# Refining a minibinder against ribosome hibernation promoting factor

Target, bacterial ribosome hibernation promoting factor: MSNNPHVINVGLTFRNVEATDAIKSYATEKITHCLEKFVHQDTEAHVVLRVEKNRQIAEVTFHLNGAHFNGKEESADLYAAIDALVDSLGHQLRKHKEKLTSHH

Starting minibinder, 80 residues: SEQEEAERVLREVLTEAVLEGDEEKFKAAVEEFAKNYNPRVAELIGYKVAYGLWRAGLISDEEHRKWTRMGYRVVMAVLQ

In silico complex, binder last:
């Protein structure tokens, strides 16, 4: 349960991949968990999960604190792609937060 | 129903497997359910077990990822 008072809505788009309840829940929960540490307002994130030949791809876009964020990761399986995406976003968000606190 | 009882049993077996660290028990249970009932339901139950244990603080984020992917891979092998 999060102590974050802000709503995080994750919109999912599936292309050439079956939209199972498990994948929907996994992506939503992992992205929400990542974002909730950093948001200061109600936030929408748009996630695309797709398969291109043997490439399984997870992409995300959202705005946070006046900045645009995006990520794209691929892997041998879609769950692994989502995990990589979450790790990449976490890195980007921490780096952005550090810039804000450096008092430019 | 028979499937509802099998789902309950699967949740119990998978929970035990995760807490014991028994990967072969986990895979075998997912595979058996997937072959006898519904592979996508097996995938969902595997996800829910790992997620619930992670939310309860009983397994790490890395373990949560491992068990979720394991269930998925077993199901995909059954479906091919």
């Amino acid at each position: 349960m999060s102590n974050n008072p802000h709503v995080i809505n994750v919109g999912l788009t599936f292309r050439n991949v079956e939209a199972t309840d498990a994948i929907k829940s996994y992506a939503t929960e992992k992205i929400t968990h990542c974002l909730e540490k950093f948001v200061h307002q109600d936030t929408e994130a748009h996630v695309v999960l797709r398969v291109e030949k043997n490439r399984q791809i997870a992409e995300v876009t959202f705005h946070l604190n006046g900045a645009h964020f995006n990520g794209k990761e691929e892997s041998a399986d879609l769950y692994a792609a989502i995990d990589a995406l979450v790790d990449s976003l976490g890195h980007q968000l921490r780096k952005h937060k550090e810039k804000l606190t450096s008092h430019h | 129903s028979e499937q509802e009882e099998a789902e309950r049993v699967l949740r119990e077996v998978l929970t035990e497997a995760v807490l014991e660290g028994d990967e072969e028990k986990f895979k075998a249970a997912v595979e058996e359910f997937a072959k006898n009932y519904n592979p996508r339901v097996a995938e969902l139950i595997g996800y829910k077990v790992a997620y619930g244990l992670w939310r309860a603080g009983l397994i790490s984020d890395e373990e949560h990822r491992k068990w979720t992917r394991m269930g998925y891979r077993v199901v995909m092998a059954v479906l091919q």

The site lies mainly on two helical stretches of the target. One offers the small A22 and S25, the aromatic Y26 and H33, and the charged D21, E29 and K30. The other offers Y79 and A80 beside the acidic D83 and D87. Target loop residues E18, T20 and D77 complete the surface.

The binder meets this site with helix 3 (R40, E43, L44, Y47, Y51, W54) and helix 4 (D61, H64, R65, T68, R69, Y72, R73). Every mutation is in the binder, and each mutant is compared with the working design, the best sequence so far. All structures and binding effects here are computed estimates that only experiments could confirm.

## 1. L44I

Binder L44, on helix 3, rests against target D21 and A22. Isoleucine is just as large and hydrophobic but branches closer to the backbone.

The L44I change is predicted to hurt binding, so the starting sequence remains the working design. The mutant has no reliable modelled pose, and its contacts cannot be read. Isoleucine's weaker preference for helices, or its different shape, may be responsible.

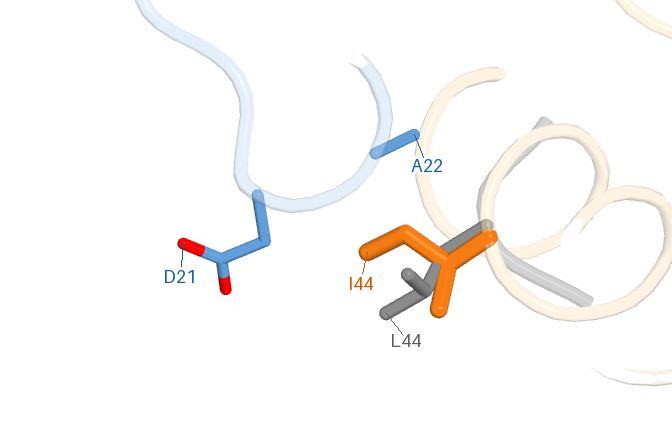
L44I beside target D21 and A22, with the old side chain in gray, the new one in orange and target residues in blue. Dashes in these pictures mark polar contacts in a single prediction; only those that persist from model to model count as bonds in the text.

## 2. L58K

Binder L58 sits in a loop and makes no lasting contact with the target. Lysine replaces its greasy side chain with a charged one.

It seems from the prediction that the L58K variant binds more strongly than the working design, and the mutation is carried forward. K58 makes no lasting contact either, although binder Y47 gains a hydrogen bond to the backbone of target S25. Any benefit is probably indirect: lysine may suit the loop better, or favor the target's acidic residues from a distance.

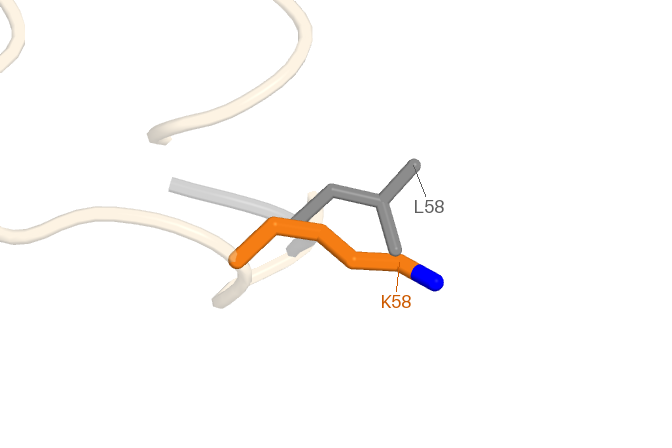
L58K, with no target residue near enough to be drawn.

## 3. Y47M

Binder Y47, on helix 3, lies against target S25 and Y26 and hydrogen-bonds to target E29 and the S25 backbone. Methionine is slimmer, more flexible and has no hydroxyl.

Set against the working design, Y47M comes out far better in predicted binding and is kept alongside L58K. M47 gives up the hydrogen bonds but touches target A22 as well as S25 and Y26. A pliable nonpolar chain probably fits this patch better than a rigid ring. Interface hydrogen bonds can be worth little, because they replace bonds to water.

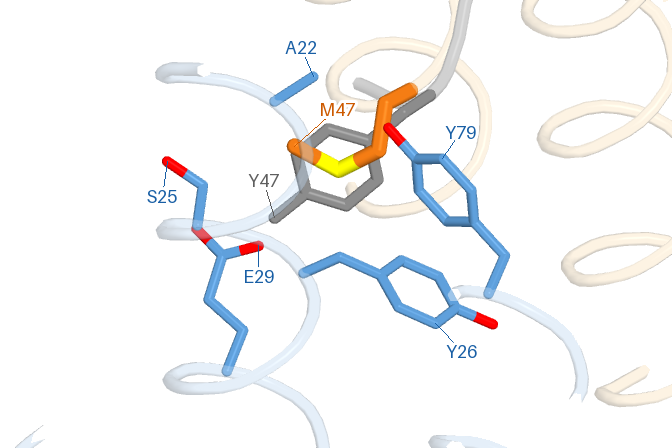
Y47M with target A22, S25, Y26, E29 and Y79.

## 4. R69F

In the working design, binder R69 on helix 4 leans on target A80. Phenylalanine puts an uncharged ring in its place.

R69F is flagged for a possible large loss of predicted affinity and is dropped. No dependable bound arrangement emerges. Target A80 is nonpolar, but its neighbors D77 and D83 are acidic, so a long, positive side chain may suit the area better than a ring does.

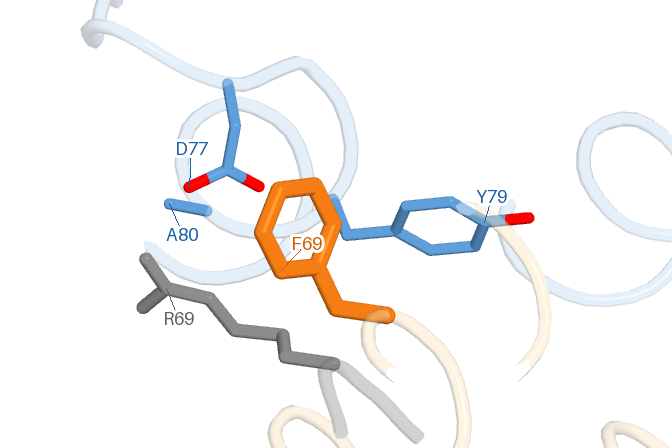
R69F with target D77, Y79 and A80.

## 5. K48H

Binder K48, on helix 3, forms a salt bridge with target E29 in the working design. Histidine is shorter and mostly uncharged at neutral pH.

With K48H in place, the target is predicted to be engaged far worse than by the working design, so K48 stays. The mutant cannot be placed on the target with confidence. Histidine plausibly lacks both the reach and the charge to pair with target E29.

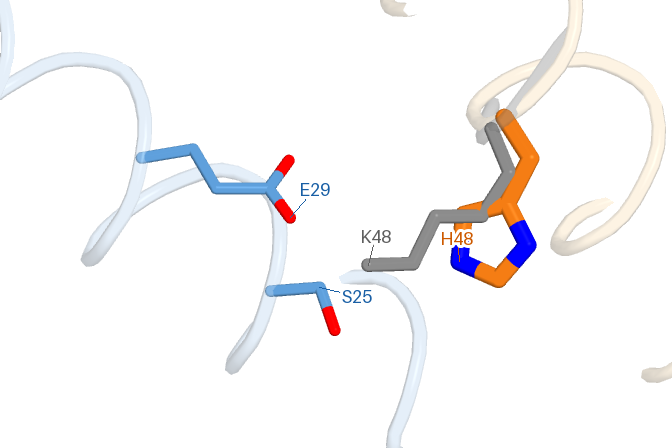
K48H with target S25 and E29.

## 6. R65F

Binder R65, on helix 4, lies against target D83 and forms salt bridges with D83 and D87, while sitting near the like charge of target K30. Phenylalanine is also bulky but carries no charge.

The R65F change is expected to hurt binding severely and is not kept. The modelled complex is too uncertain to show new contacts. A likely cause is that a nonpolar ring leaves the target's aspartates without their partner.

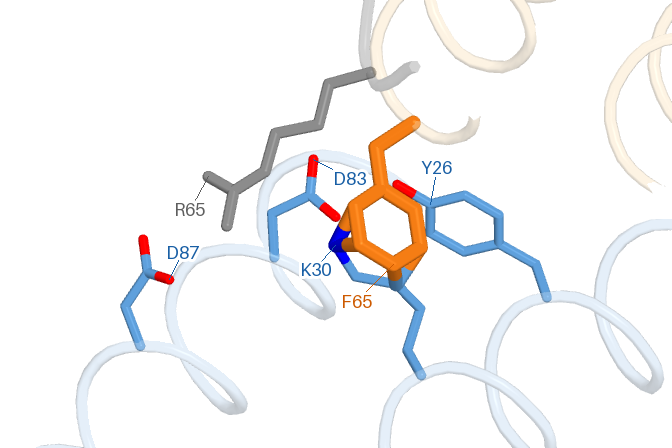
R65F with target Y26, K30, D83 and D87.

## 7. R65S

Here binder R65, the partner of target D83 and D87, becomes a small, polar serine.

The R65S variant appears in the computation to bind far less strongly than the working design, so arginine stays. S65 hydrogen-bonds to target Y26, K30 and D83, and binder R69 picks up contact with target Y79. However, binder M47 loses target A22, and binder D61 loses its salt bridge to target K30 along with its unfavorable closeness to target D87. The new hydrogen bonds apparently cannot make up for the lost charge pairs.

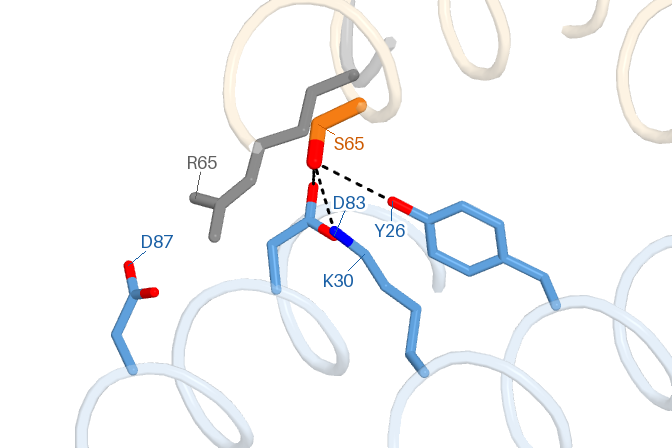
R65S with target Y26, K30, D83 and D87.

## 8. R69W

Binder R69, which touches target A80, is exchanged for tryptophan, the largest aromatic side chain.

Compared with the working design, R69W is computed to be far worse and is discarded. It yields no trustworthy pose. Since phenylalanine fares similarly, either the loss of charge near target D77 and D83 or the bulk of a rigid ring could be the cause.

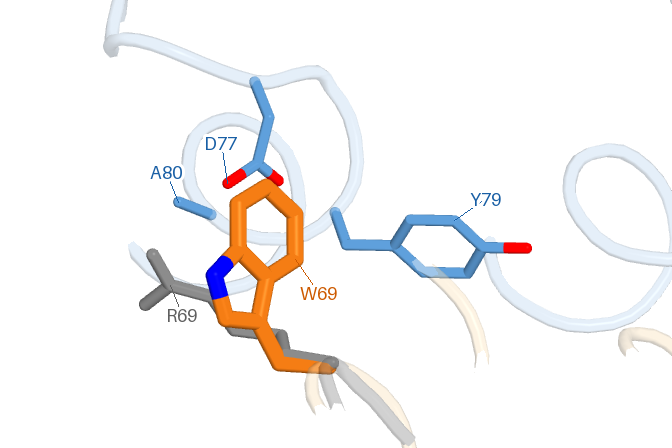
R69W laid onto the earlier design's pose, with target D77, Y79 and A80.

## 9. R65K

Lysine keeps the positive charge with which binder R65 pairs with target D83 and D87, but carries it on a shorter chain ending in a compact amine.

The prediction flags R65K as a possible large affinity loss, and the working design is unchanged. K65 holds no consistent contact with the target. Charge alone therefore seems insufficient. Arginine's reach and its broad, flat guanidinium group may be what allow it to span the aspartates.

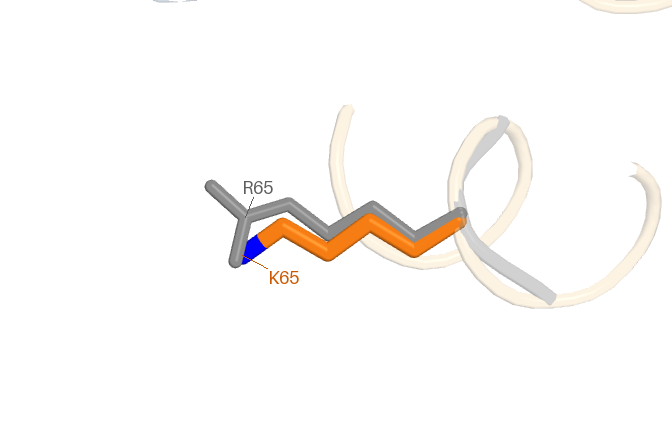
R65K with the old binder laid onto the new pose and no target residue near enough to be drawn.

## 10. E43R

Binder E43, on helix 3, sits against target A22 and hydrogen-bonds to target Y79. Arginine reverses the charge and lengthens the side chain.

With E43R in place, modelled engagement of the target is far poorer than with the working design, so E43 is retained. No well-defined complex is obtained. Glutamate can accept a hydrogen bond from a tyrosine hydroxyl, whereas arginine's side chain is a donor and may also be too large here.

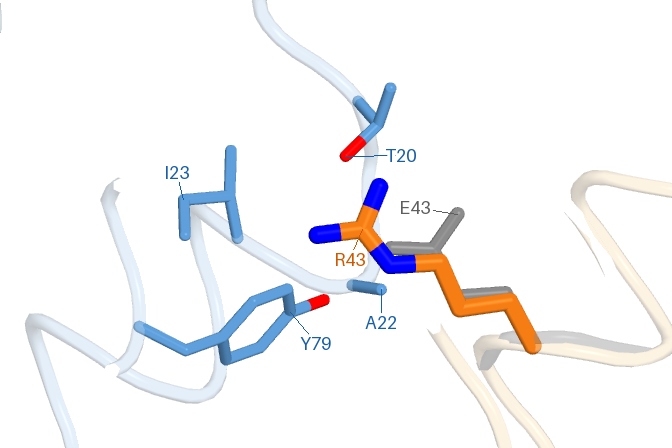
E43R laid onto the earlier design's pose, with target T20, A22, I23 and Y79.

## 11. H64Q

Binder H64, on helix 4, rests against target K30. Glutamine replaces the ring with a flexible chain whose amide can both donate and accept hydrogen bonds.

The H64Q change is predicted to help binding, and it joins L58K + Y47M in the working design. Q64 hydrogen-bonds to target Y26 and K30 and also lies against Y26. Elsewhere, binder K48 gains a hydrogen bond to target S25, and binder Y51 gains contact with target K30. The amide probably reaches its partners more easily than the ring does, which may also help helix 3 settle.

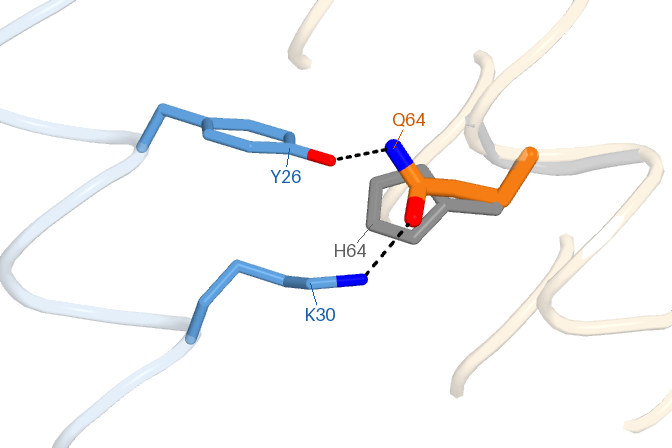
H64Q with target Y26 and K30.

## 12. L44F

Binder L44 still touches target D21 and A22. Phenylalanine offers them a larger, flatter hydrophobic surface.

It seems that the L44F variant binds about as strongly as the working design in the model, and leucine stays. F44 touches the same target residues. Binder E43 gains packing against target Y79, while binder M47 and K48 lose their contacts with target S25, so the effects may cancel. Taken with L44I, this suggests that the position tolerates extra bulk better than branching next to the backbone.

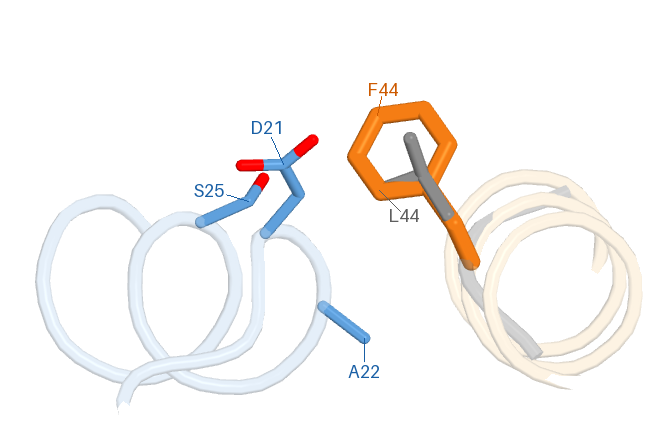
L44F with target D21, A22 and S25.

## 13. E43F

Binder E43, which contacts target A22 and hydrogen-bonds to target Y79, becomes a nonpolar phenylalanine.

Relative to the working design, E43F is far worse in predicted binding and is set aside. Its position on the target is unresolved. Neither this ring nor arginine can stand in for glutamate as a hydrogen-bond acceptor, and both are larger, so lost bonding and crowding each remain possible explanations.

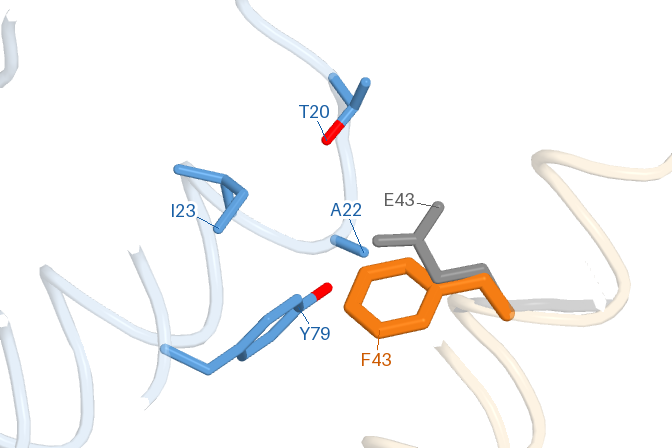
E43F laid onto the earlier design's pose, with target T20, A22, I23 and Y79.

## 14. Y72I

Binder Y72, on helix 4, lies against target Y79. Isoleucine is hydrophobic, but smaller and branched.

Y72I raises a flag for a possible steep drop in computed affinity, and tyrosine is kept. I72 still touches target Y79, yet the hydrogen bonds from binder E43 to target Y79 and from binder K48 to target S25 disappear. Binder Y51 also loses target K30. The aromatic ring may help hold the binder at an angle that supports these other contacts.

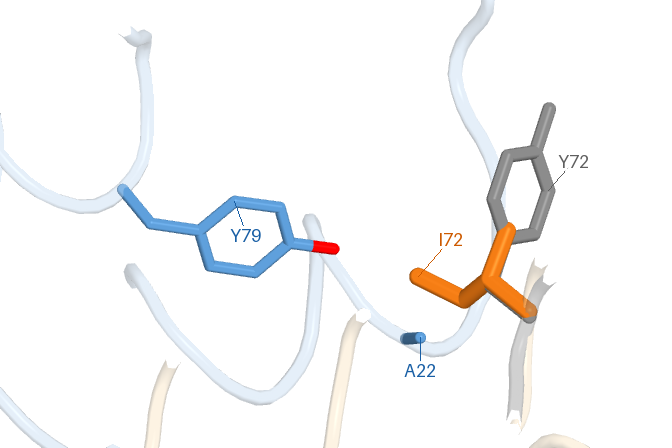
Y72I with target A22 and Y79, the old binder laid onto the new pose.

## 15. Q64S

Binder Q64 hydrogen-bonds to target Y26 and K30 and rests on Y26. Serine is also polar, but much shorter.

With Q64S in place, the target is expected to be held far less well than by the working design, so glutamine stays. S64 makes no stable contact. Binder W54 also loses target K30, and binder R69 loses both its contact with target A80 and a salt bridge to target D83. Serine presumably cannot span a gap that histidine and glutamine can.

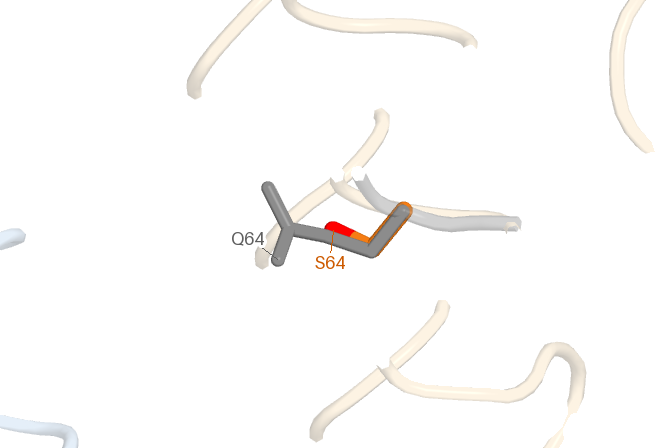
Q64S with the old binder laid onto the new pose and no target residue close enough to appear.

## 16. R65A

Alanine trims binder R65 to a methyl group, removing the charge that lies near target K30 and pairs with target D83 and D87.

The R65A change is computed to hurt binding greatly and is not adopted. A65 only grazes target D83. Binder K48 loses its hydrogen bond to target S25, and binder D61 no longer pairs with target K30 or sits near target D87. Relief from like-charge repulsion appears to be worth much less than the lost salt bridges.

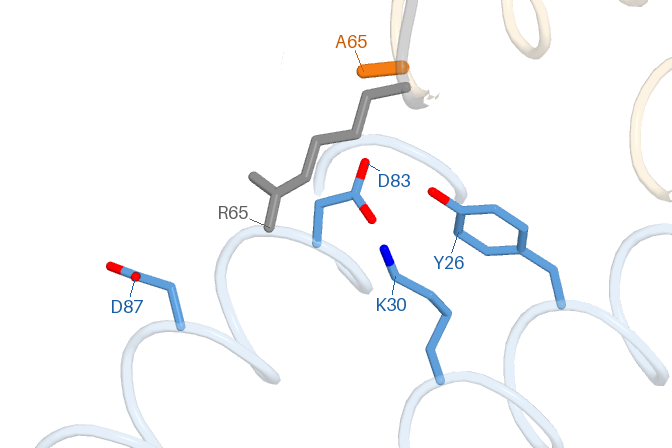
R65A with target Y26, K30, D83 and D87.

## 17. R65S

Serine again replaces binder R65, the partner of target D83 and D87, this time in a working design that has glutamine at the adjacent position 64.

The R65S variant is predicted to bind far less strongly than the working design and is rejected. S65 hydrogen-bonds to target D83, and binder R69 and R73 form salt bridges with target D77. Binder K48 and D61 lose the same contacts as in R65A. Charge pairs gained further along the helix do not seem to replace those made by R65.

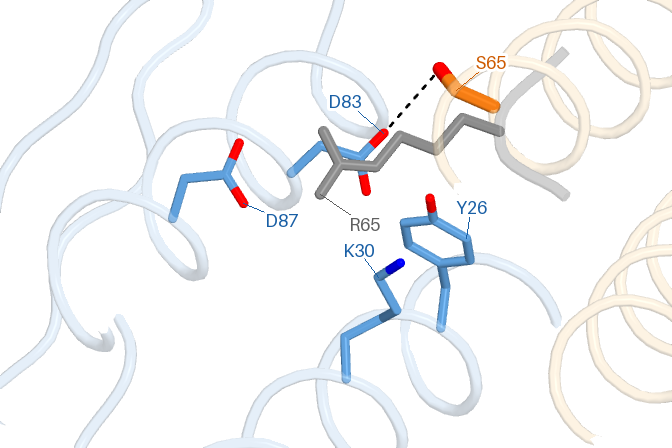
R65S with target Y26, K30, D83 and D87.

## The final design

The best design overall carries Y47M + L58K + H64Q. It is predicted to bind far better than the start, and its interface is modelled with confidence.

Final sequence: SEQEEAERVLREVLTEAVLEGDEEKFKAAVEEFAKNYNPRVAELIGMKVAYGLWRAGKISDEEQRKWTRMGYRVVMAVLQ

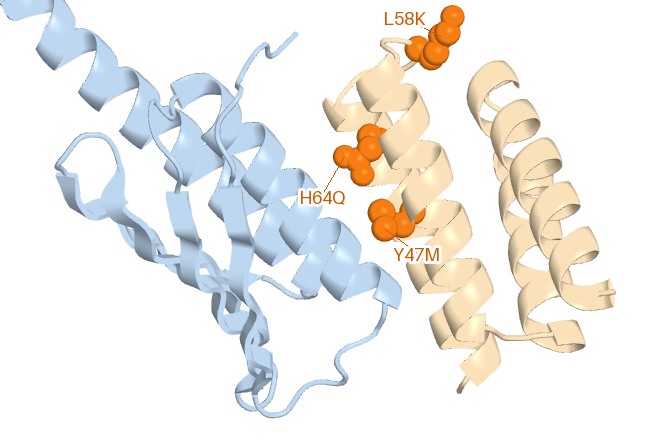
The whole final complex, with the target in pale blue, the binder in pale orange and the side chains changed by Y47M + L58K + H64Q as orange spheres.

## What this target wants from a binder

On binder helix 4, the predictions favor arginine at 65 to span target D83 and D87. Position 64 does best with glutamine, a polar side chain long enough to bond with target Y26 and K30. Arginine is favored at 69, beside target A80 and D83, and tyrosine at 72, against target Y79.

On binder helix 3, they favor glutamate at 43 to bond with target Y79, flexible methionine at 47 against target A22, S25 and Y26, and lysine at 48 to pair with target E29. Position 44 accepts leucine or phenylalanine. Away from the interface, lysine is preferred to leucine at loop position 58. Binder R40, Y51, W54, R55, D61 and T68 also contact the target in the model, but their importance is untested.

The predictions argue against replacing binder R65, even with lysine, and against aromatic rings at 43 or 69, arginine at 43, histidine at 48, serine at 64 and isoleucine at 44 or 72. Overall, they favor side chains that match the target in reach and shape as well as in charge.